The starting design is a nanobody (VHH) modelled against a phosphohistidine phosphatase from Bacteroidota, whose sequence here may cover just one domain. All structures and binding outcomes that follow come from computation, not from measurement.

Target: MKKIYVLRHAKSSWKDLSVADFNRPLNSRGKTDGPLISTYLRSRIDKIDFLHSSSSLRTYETSKFFTDRIRFIDIKYDESLYHSSSSEIINNIKNYDEKHHSAMIIAHNPGLTNLINELSNTILDNLPTTGLVEINFNCATWLDVSLDNSTILDIKFPKQLK

Starting nanobody: QVQLQESGGGSVQAGGSLKLSCAASGRTYEIDLLGWFRQAPGQDREFVATIYGDGDTDYADSVKGRFTISRDNAKNTGYLQMNSLKPEDTAVYYCAAIYPSGSKHPYPKIYWGQGTQVTVSS

Predicted structure:
């Protein structure tokens, strides 16, 4: 059994248009929604083996709400997840360390929406900011993850917890 | 291409109200994020408010409680209701359509209107 938690970064600020996209911070709503979803997840689980996050500021800031509340064995901030496609993300998943049985992925749309839809026969119109999807894979290795062995176990958006 | 046309600017006394409109045309899909920015003489353009397609909003601290951003997605039009206006609100107000970066847009794309003058006299 392998499991992923797919998380889109929280809402980011457009208050300063001179800031490069990689460095855009969260806005006030993002700072509210982050803890809302991380507290929800902590009520269900207390540990995830691997955190794999894009290294942009908004994904980094989003990750802190989760690392503050949930135990992660290993953490990687990875520029290759910045604006990565669904195929790039799935290739990363297939190469995860086999000592890990669960991972959280924090990244960007449209790659995350496309990834979830490719693993679920198109269940979402859009993954909103701070949207969390739990996917289970009935396989022994990360290399074998596919639509054929995937099950969506949970979908949680900030609006559902308000 | 997206084209934006602001309207509704003008002159008012302090404490007055104005409602700005921003009509969008010429694009192939819905605007993801609509924003208002303003520029006073001799100053840099500053953020006023944004609204997302889902209705979520964000405001500059200087306008919270006085300004309300809204949008009508069917008309592709955004609005800025400005109440309790102060002389410090005097500026050219610009509408912006913002498309965040992603696989369809590797860099953010921002389309600007021409601006509308708001003048608040004491």
């Amino acid at each position: 059994m392998k499991k992923i938690y797919v998380l889109r970064h929280a809402k980011s600020s457009w208050k300063d248009l001179s800031v490069a996209d990689f460095n855009r911070p969260l806005n006030s709503r993002g700072k509210t929604d982050g803890p809302l979803i991380s507290t929800y997840l902590r009520s269900r689980i207390d540990k995830i083996d691997f955190l794999h996050s894009s290294s942009s500021l908004r994904t980094y800031e989003t990750s802190k709400f989760f690392t503050d509340r949930i135990r992660f064995i290993d953490i990687k901030y990875d520029e290759s997840l910045y604006h990565s496609s669904s195929s790039e993300i799935i290739n990363n998943i297939k190469n995860y360390d086999e000592k890990h049985h669960s991972a959280m992925i924090i990244a960007h749309n449209p790659g995350l929406t496309n990834l979830i839809n490719e693993l679920s026969n198109t269940i979402l119109d859009n993954l909103p900011t701070t949207g969390l999807v739990e996917i289970n894979f009935n396989c022994a290795t990360w290399l074998d993850v596919s639509l054929d062995n995937s099950t969506i176990l949970d979908i949680k958006f900030p609006k559902q917890l308000k | 291409q997206v084209q934006l046309q602001e309207s509704g600017g003008g002159s008012v006394q302090a404490g007055g109200s104005l409602k700005l409109s921003c009509a969008a045309s010429g694009r192939t899909y819905e605007i993801d994020l609509l924003g208002w920015f303003r520029q006073a003489p001799g100053q840099d353009r500053e953020f006023v408010a944004t609204i997302y397609g889902d209705g979520d909003t964000d405001y500059a601290d200087s306008v919270k409680g006085r300004f309300t951003i809204s949008r009508d997605n069917a008309k592709n039009t955004g609005y800025l209701q400005m109440n309790s206006l102060k002389p410090e609100d005097t500026a050219v107000y610009y509408c912006a359509a913002i498309y965040p970066s992603g696989s369809k847009h590797p860099y953010p794309k921002i389309y600007w209107g021409q601006g509308t003058q708001v003048t608040v006299s004491s």

Residues are numbered sequentially along each chain, not by an antibody scheme. The nanobody sits mainly on target loops. Its Leu33 in CDR1 and Ile98, Pro100 and Pro108 in CDR3 gather around the target's Trp14, while its Phe37, Ile110 and Trp112 cover the target's Leu17. In CDR2, Asp54, Asp56 and Asp58 form salt bridges with a basic patch made of the target's Lys11, Arg29 and Lys15. CDR3 also reaches the target's Asp21, His83 and Pro110. Each variant edits the current lead, initially this design, and is compared with it.

## Variant 1: D58N

Asp58 in CDR2 forms a salt bridge with the target's Lys15. D58N swaps its carboxylate for a neutral amide.

This edit is expected to hurt badly, and the starting design remains the lead. The variant has no reliably predicted placement on the target. Since asparagine is nearly the same shape as aspartate, the likely cause is the loss of negative charge beside the basic patch.

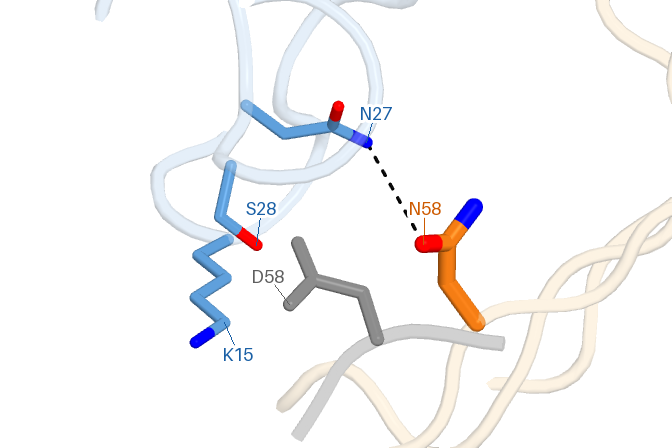
D58N near the target's Lys15, Asn27 and Ser28, with the old side chain gray, the new one orange and target residues blue. Throughout, dashed lines are the polar contacts of just the one model drawn; the text goes by what most predictions agree on, which may be fewer bonds.

## Variant 2: L33I

L33I moves the branch point of a CDR1 side chain that rests against the target's Trp14.

The change is expected to help, so it becomes the current lead. Ile33 still meets Trp14. Elsewhere, the binder's Pro106 gains packing and a backbone hydrogen bond with the target's Tyr82, while its Tyr59 loses a backbone hydrogen bond to Lys15. The stiffer, beta-branched side chain may seat the neighbouring CDR3 a little differently.

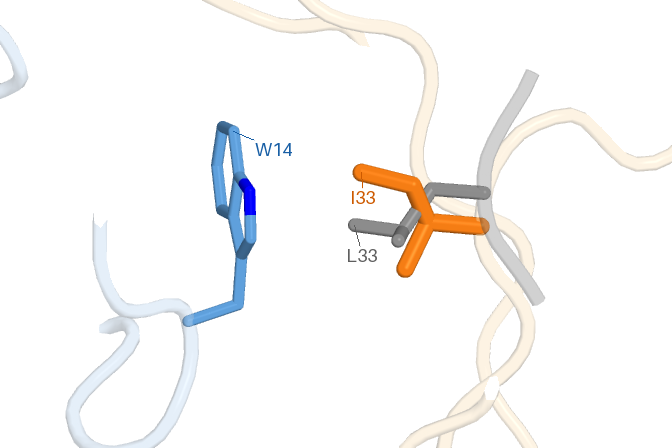
L33I beside the target's Trp14.

## Variant 3: D32N and P108Y

Asp32 in CDR1 has no lasting target contact, whereas Pro108 in CDR3 lies against the target's Trp14 and Asp21.

Together, D32N and P108Y are expected to make little difference, and neither is kept. Asn32 stays free and Tyr108 retains both partners, but the pose shifts. The binder's Lys104, His105 and Tyr107 engage the target's Tyr82 and His83, while Pro100, Ser101 and Pro106 give up contacts. Gains and losses may cancel.

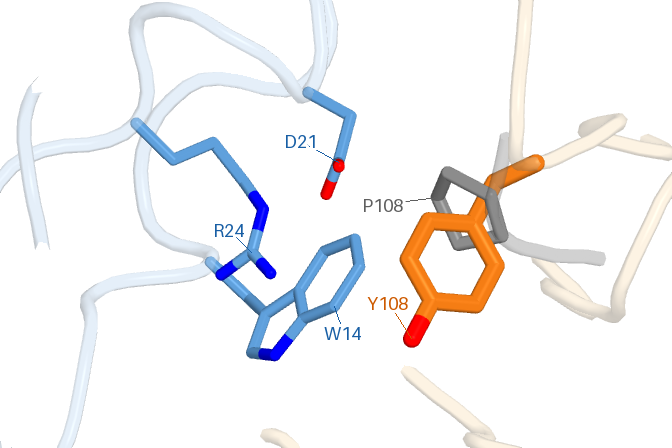
P108Y among the target's Trp14, Asp21 and Arg24.

## Variant 4: S103G and H105E

Both edits fall in CDR3, where Ser103 leans on the target's Pro110 and His105 only brushes its His83.

Predicted binding is essentially unchanged, and the lead stays. Gly103 grazes His83 and Glu105 finds no consistent partner, suggesting that the original side chains contribute little.

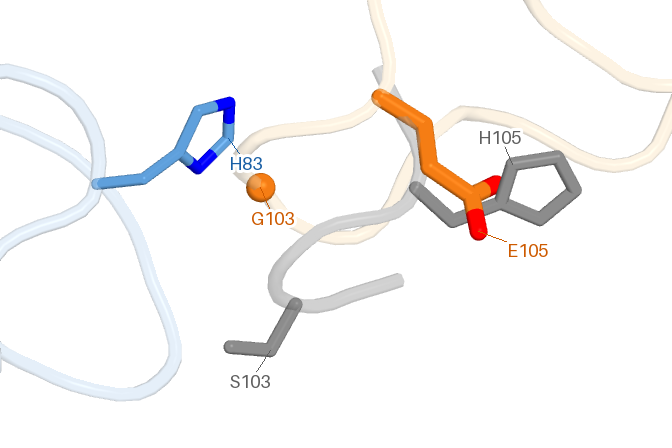
S103G and H105E near the target's His83, with the old binder overlaid on the new pose.

## Variant 5: D58E and H105E

D58E lengthens the acid paired with the target's Lys15, and H105E replaces the light touch on its His83.

The pair is expected neither to help nor to hurt and is set aside. Glu58 merely skims the target's Lys15, Asn27 and Ser28, and Glu105 its Pro110. The binder's Asp54 reaches Lys159, and its CDR3 trades contacts around Tyr82 and His83. Unlike D58N, this variant keeps the charge at position 58, which may matter more than an exact salt bridge.

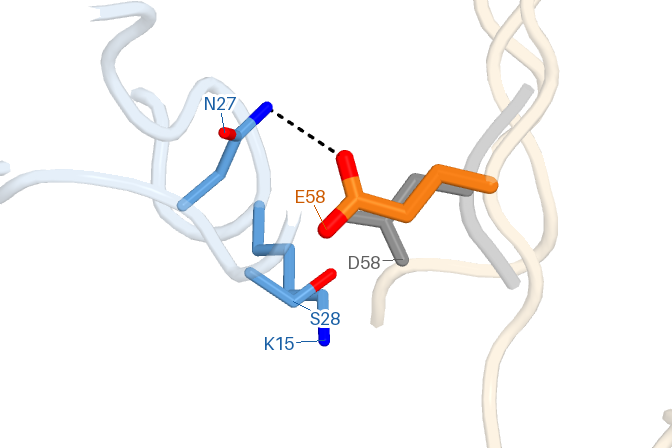
D58E beside the target's Lys15, Asn27 and Ser28.

## Variant 6: Y59N and I110S

Tyr59 in CDR2 now makes only glancing contact with the target's Lys15, while Ile110 in CDR3 packs against its Leu17.

These edits are expected to hurt and are dropped. Asn59 loses touch with the target, Ser110 hardly reaches Leu17, and the binder's Pro106 leaves Tyr82. A small polar residue is poor cover for a leucine, a plausible cause, although Y59N may share the blame.

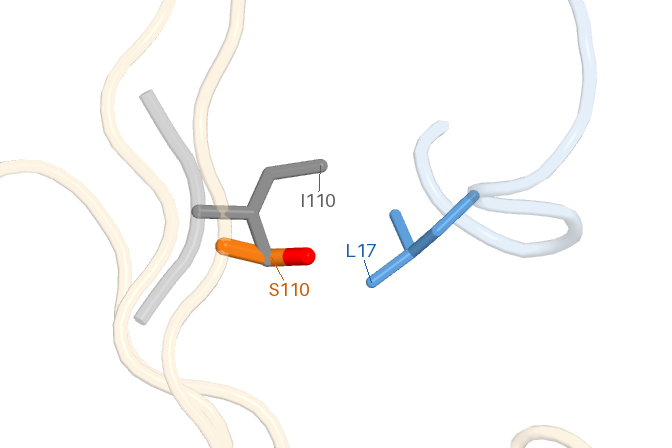
I110S next to the target's Leu17.

## Variant 7: S103G and P106A

In CDR3, Ser103 contacts the target's Pro110, and Pro106 holds its Tyr82 through packing and a backbone hydrogen bond.

No real change in binding is expected, so the lead stands. Gly103 has no stable contact. The backbone of Ala106 bonds to the target's His83, which loses its bond to the binder's Ser101. This stretch seems able to exchange partners at little cost.

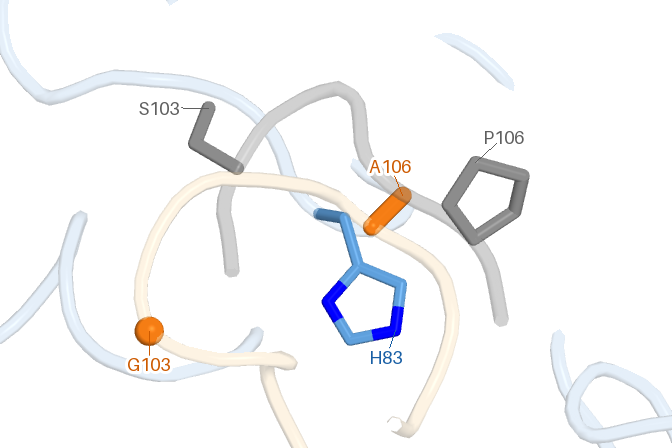
S103G and P106A near the target's His83, with the old binder superimposed on the new pose.

## Variant 8: D56N and D58S

These edits neutralize two CDR2 acids: Asp56, which bridges to the target's Lys11 and Arg29, and Asp58, which bridges to its Lys15.

The combination is expected to hurt severely and is discarded. No dependable pose emerges. The individual effects cannot be separated, but the result fits a need for negative charge opposite the basic patch.

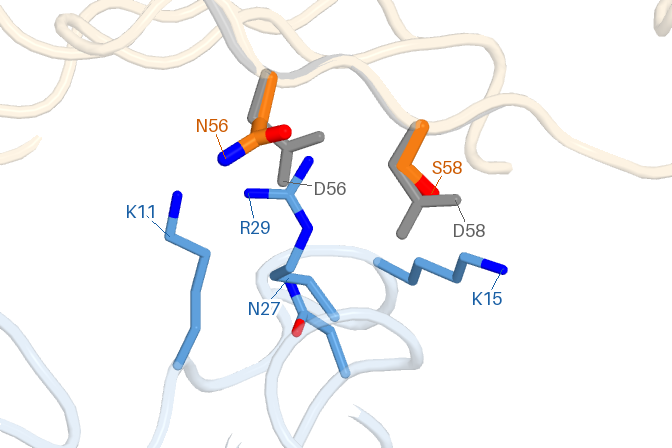
D56N and D58S with the target's Lys11, Lys15, Asn27 and Arg29, the variant overlaid on the earlier design's pose.

## Variant 9: D56G

D56G removes the CDR2 side chain that pairs with the target's Lys11 and Arg29.

Its removal is expected to hurt, leaving the lead in place. Gly56 scarcely meets Arg29, and the binder's Pro106 loses Tyr82. The binder's Asp54 picks up a salt bridge to Arg29, which may partly make up for the missing acid.

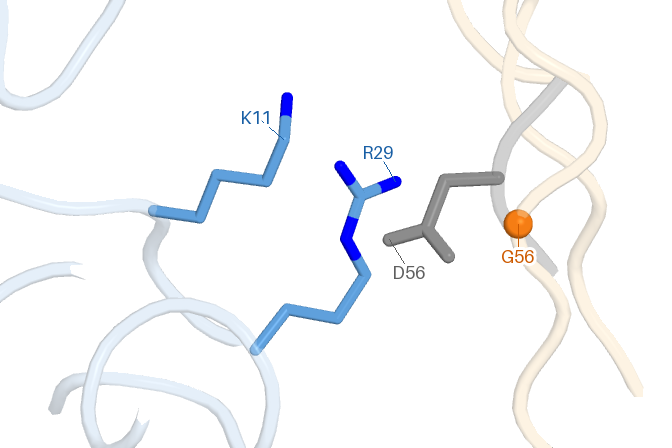
D56G by the target's Lys11 and Arg29.

## Variant 10: Y52T and G102S

Tyr52 in CDR2 packs against the target's Lys11 and Trp14 and hydrogen-bonds to Asn27 and the Ser12 backbone. Gly102 in CDR3 lightly touches the target's His83, Asn109 and Pro110.

Y52T with G102S is expected to hurt and is not retained. Thr52 holds none of the tyrosine's contacts, and Ser102 just grazes His83. CDR3 also rearranges, with the Pro106 backbone bonding to the target's Asp21 instead of Tyr82. Losing the tyrosine's interactions without replacement may be costly, though either edit could be responsible.

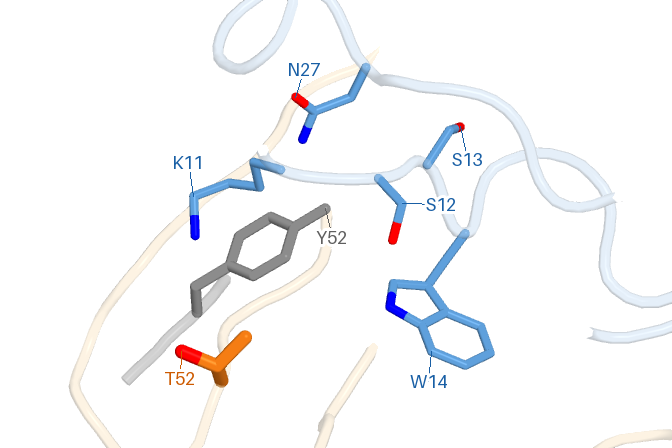
Y52T facing the target's Lys11, Ser12, Ser13, Trp14 and Asn27.

## Variant 11: D56L

D56L puts a hydrophobic side chain in place of the aspartate that bridges to the target's Lys11 and Arg29.

It is expected to hurt greatly, and the lead is unchanged. The complex cannot be modelled with confidence. Like glycine, leucine lacks the charge, but it also brings nonpolar bulk among charged groups, which may explain the larger penalty.

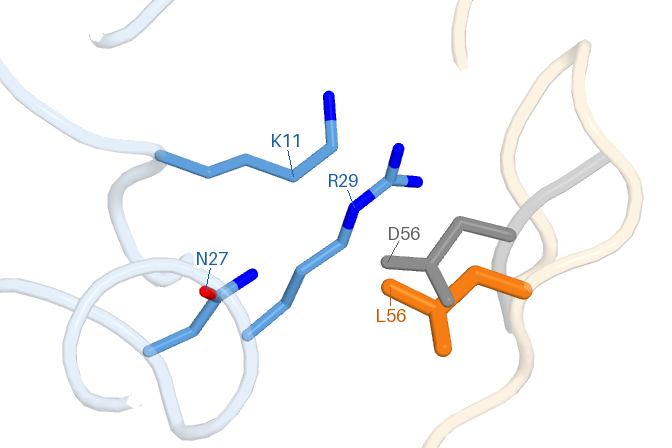
D56L near the target's Lys11, Asn27 and Arg29.

## Variant 12: Y52D

Y52D places an acid where Tyr52 contacts the target's Lys11, Ser12, Trp14 and Asn27.

The expected effect is neutral, and the lead keeps its tyrosine. Asp52 forms a salt bridge with Lys11, while the binder's Pro106 loses Tyr82. The new charge pair apparently compensates for the ring's contacts, something threonine cannot offer.

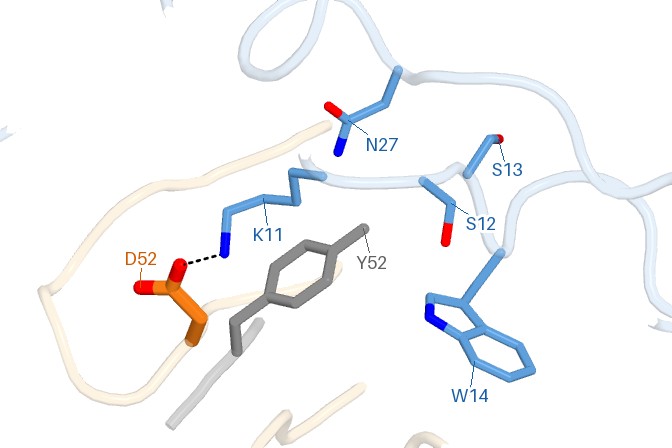
Y52D beside the target's Lys11, Ser12, Ser13, Trp14 and Asn27.

## Variant 13: Y52T and G102P

Y52T again removes the ring lying against the target's Lys11 and Trp14. G102P stiffens CDR3 where glycine skims the target's His83, Asn109 and Pro110.

The two are expected to hurt, so neither is carried forward. Both new residues lack steady contacts, and CDR3 exchanges bonds with the target's Tyr82 and His83 for contacts with Ala20 and Asp21. Since both Y52T variants also replace Gly102, lost CDR2 contacts and lost CDR3 flexibility remain equally possible explanations.

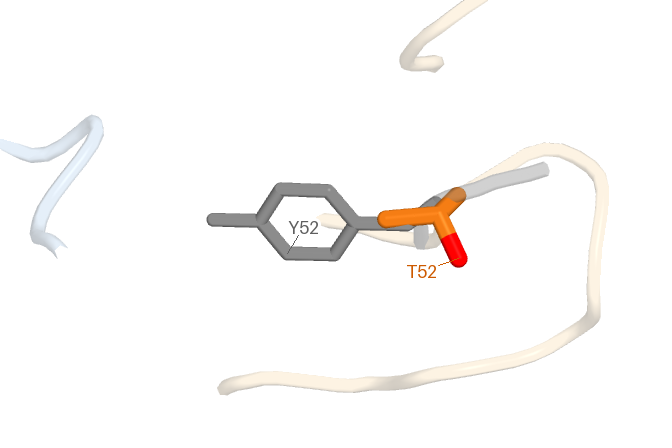
Y52T with the old binder overlaid on the new pose and no target residue near enough to draw.

## Variant 14: P100F and P106A

Two CDR3 prolines change: Pro100, which sits against the target's Trp14, and Pro106, which engages its Tyr82.

Replacing both is expected to hurt, and the lead holds. Phe100 still meets Trp14, but Ala106 has no regular partner and the binder's Ser101 loses its bond to His83. P106A was tolerated alongside S103G, so P100F or the combined loss of proline rigidity may be the problem.

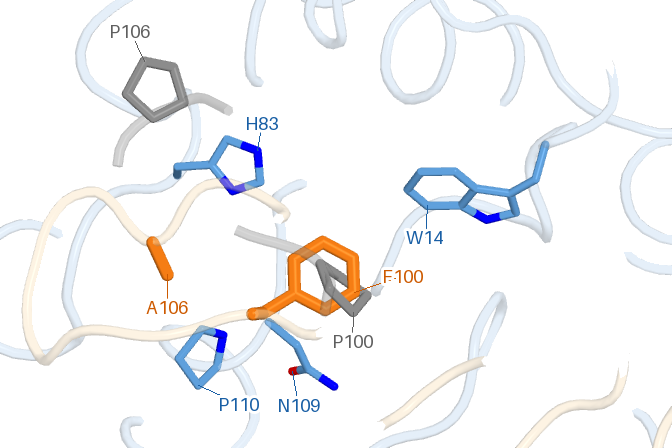
P100F and P106A with the target's Trp14, His83, Asn109 and Pro110, the old binder superimposed on the new pose.

## Variant 15: I33F and P106R

I33F enlarges the CDR1 residue against the target's Trp14. P106R introduces a long, positive side chain where the CDR3 proline holds the target's Tyr82.

This variant is expected to hurt substantially and is rejected. Phe33 maintains contact with Trp14, Arg106 only brushes His83, and the binder's Ser101 no longer bonds to that histidine. Crowding around Trp14 or added positive charge near a basic site could be at fault, but the contacts do not settle it.

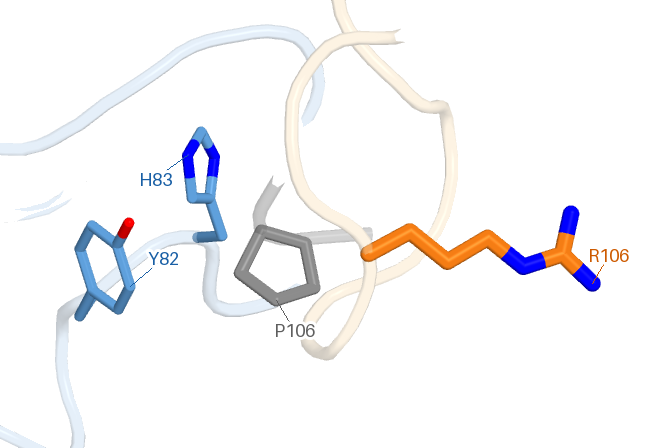
P106R near the target's Tyr82 and His83.

## Variant 16: H105E and P108Y

This variant combines two CDR3 edits, at His105, which grazes the target's His83, and Pro108, which packs against its Trp14 and Asp21.

The pairing is expected to help, and both edits join L33I in the current lead. Glu105 has no persistent contact, while Tyr108 keeps Trp14 and Asp21. The binder's Tyr107 now lies against the target's Tyr82 and His83, taking over from Ser101 and Pro106. Aromatic packing may suit those rings better. Each edit appeared earlier in neutral pairs, so neither can claim the gain alone.

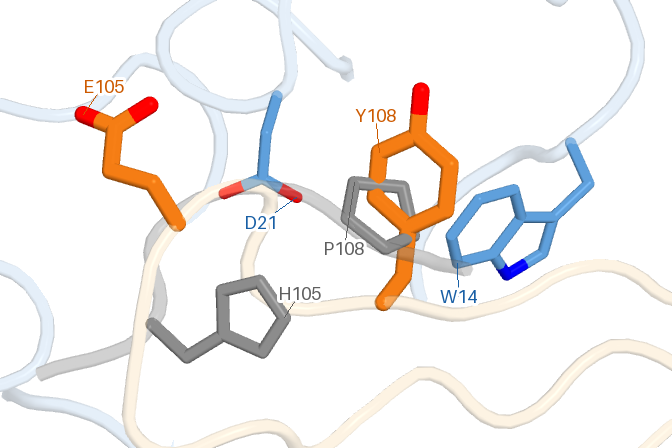
P108Y and H105E, with the target's Trp14 and Asp21.

## Variant 17: D58E and K104S

D58E again extends the CDR2 acid paired with the target's Lys15. K104S shortens a CDR3 residue with no regular target contact.

Binding is expected to stay level, and the edits are left behind. Glu58 rests on the target's Asn27 instead of bridging to Lys15, and Ser104 remains unengaged. Once more, keeping a negative charge at position 58 seems sufficient.

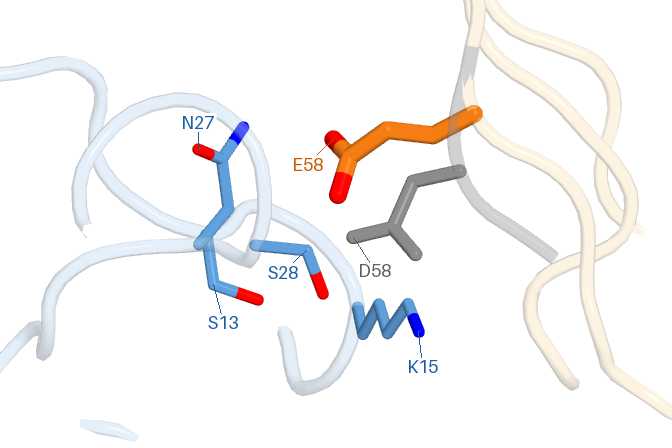
D58E among the target's Ser13, Lys15, Asn27 and Ser28.

## Variant 18: Y52D and T57P

In the current lead, Tyr52 packs against the target's Lys11 and hydrogen-bonds to Asn27 and the Ser12 backbone. Thr57, also in CDR2, has no lasting target contact.

Y52D with T57P is expected to help, and the variant becomes the lead. Asp52 forms a salt bridge with Lys11, which the binder's Asp56 releases, and framework Phe47 gains packing on the target's Trp14. Pro57 stays off the target but may stiffen the acidic loop. Y52D alone was neutral in an earlier lead, so the gain could involve the proline, the altered CDR3 or their combination with the new acid.

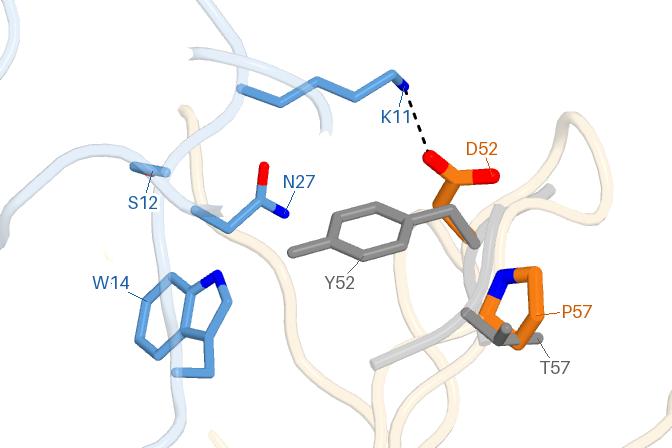
Y52D and T57P, with the target's Lys11, Ser12, Trp14 and Asn27.

## The resulting design

The best design overall carries L33I, Y52D, T57P, H105E and P108Y. Its interface is modelled with confidence, and it is predicted to bind far better than the start.

Final nanobody: QVQLQESGGGSVQAGGSLKLSCAASGRTYEIDILGWFRQAPGQDREFVATIDGDGDPDYADSVKGRFTISRDNAKNTGYLQMNSLKPEDTAVYYCAAIYPSGSKEPYYKIYWGQGTQVTVSS

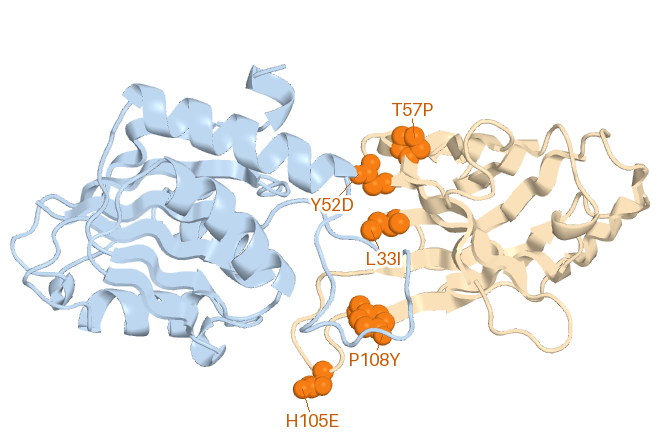
The whole final complex, with the target pale blue, the binder pale orange and side chains that differ from the start as orange spheres.

Against this target, the predictions favor an acidic CDR2 next to a hydrophobic surface. The binder's Asp52 and Asp54 pair with the target's Lys11, Asp56 with Arg29, and Asp58 with Lys15. Position 56 does best as aspartate, position 58 appears to accept either acid, and position 52 accommodates tyrosine or aspartate.

The target's Trp14 is best served by nonpolar and aromatic neighbours: the binder's Ile33, Phe47, Ile98, Pro100 and Tyr108. Its Leu17 is covered by the binder's Phe37, Ile110 and Trp112. The binder's Tyr107 packs against the target's Tyr82 and His83, while positions 103 to 105 seem more forgiving.

Above all, the predictions argue against removing the charge at binder position 56 or 58. On evidence from paired edits only, they also discourage phenylalanine at 33 or 100, threonine at 52, replacing Gly102, arginine at 106 and a small polar residue at 110.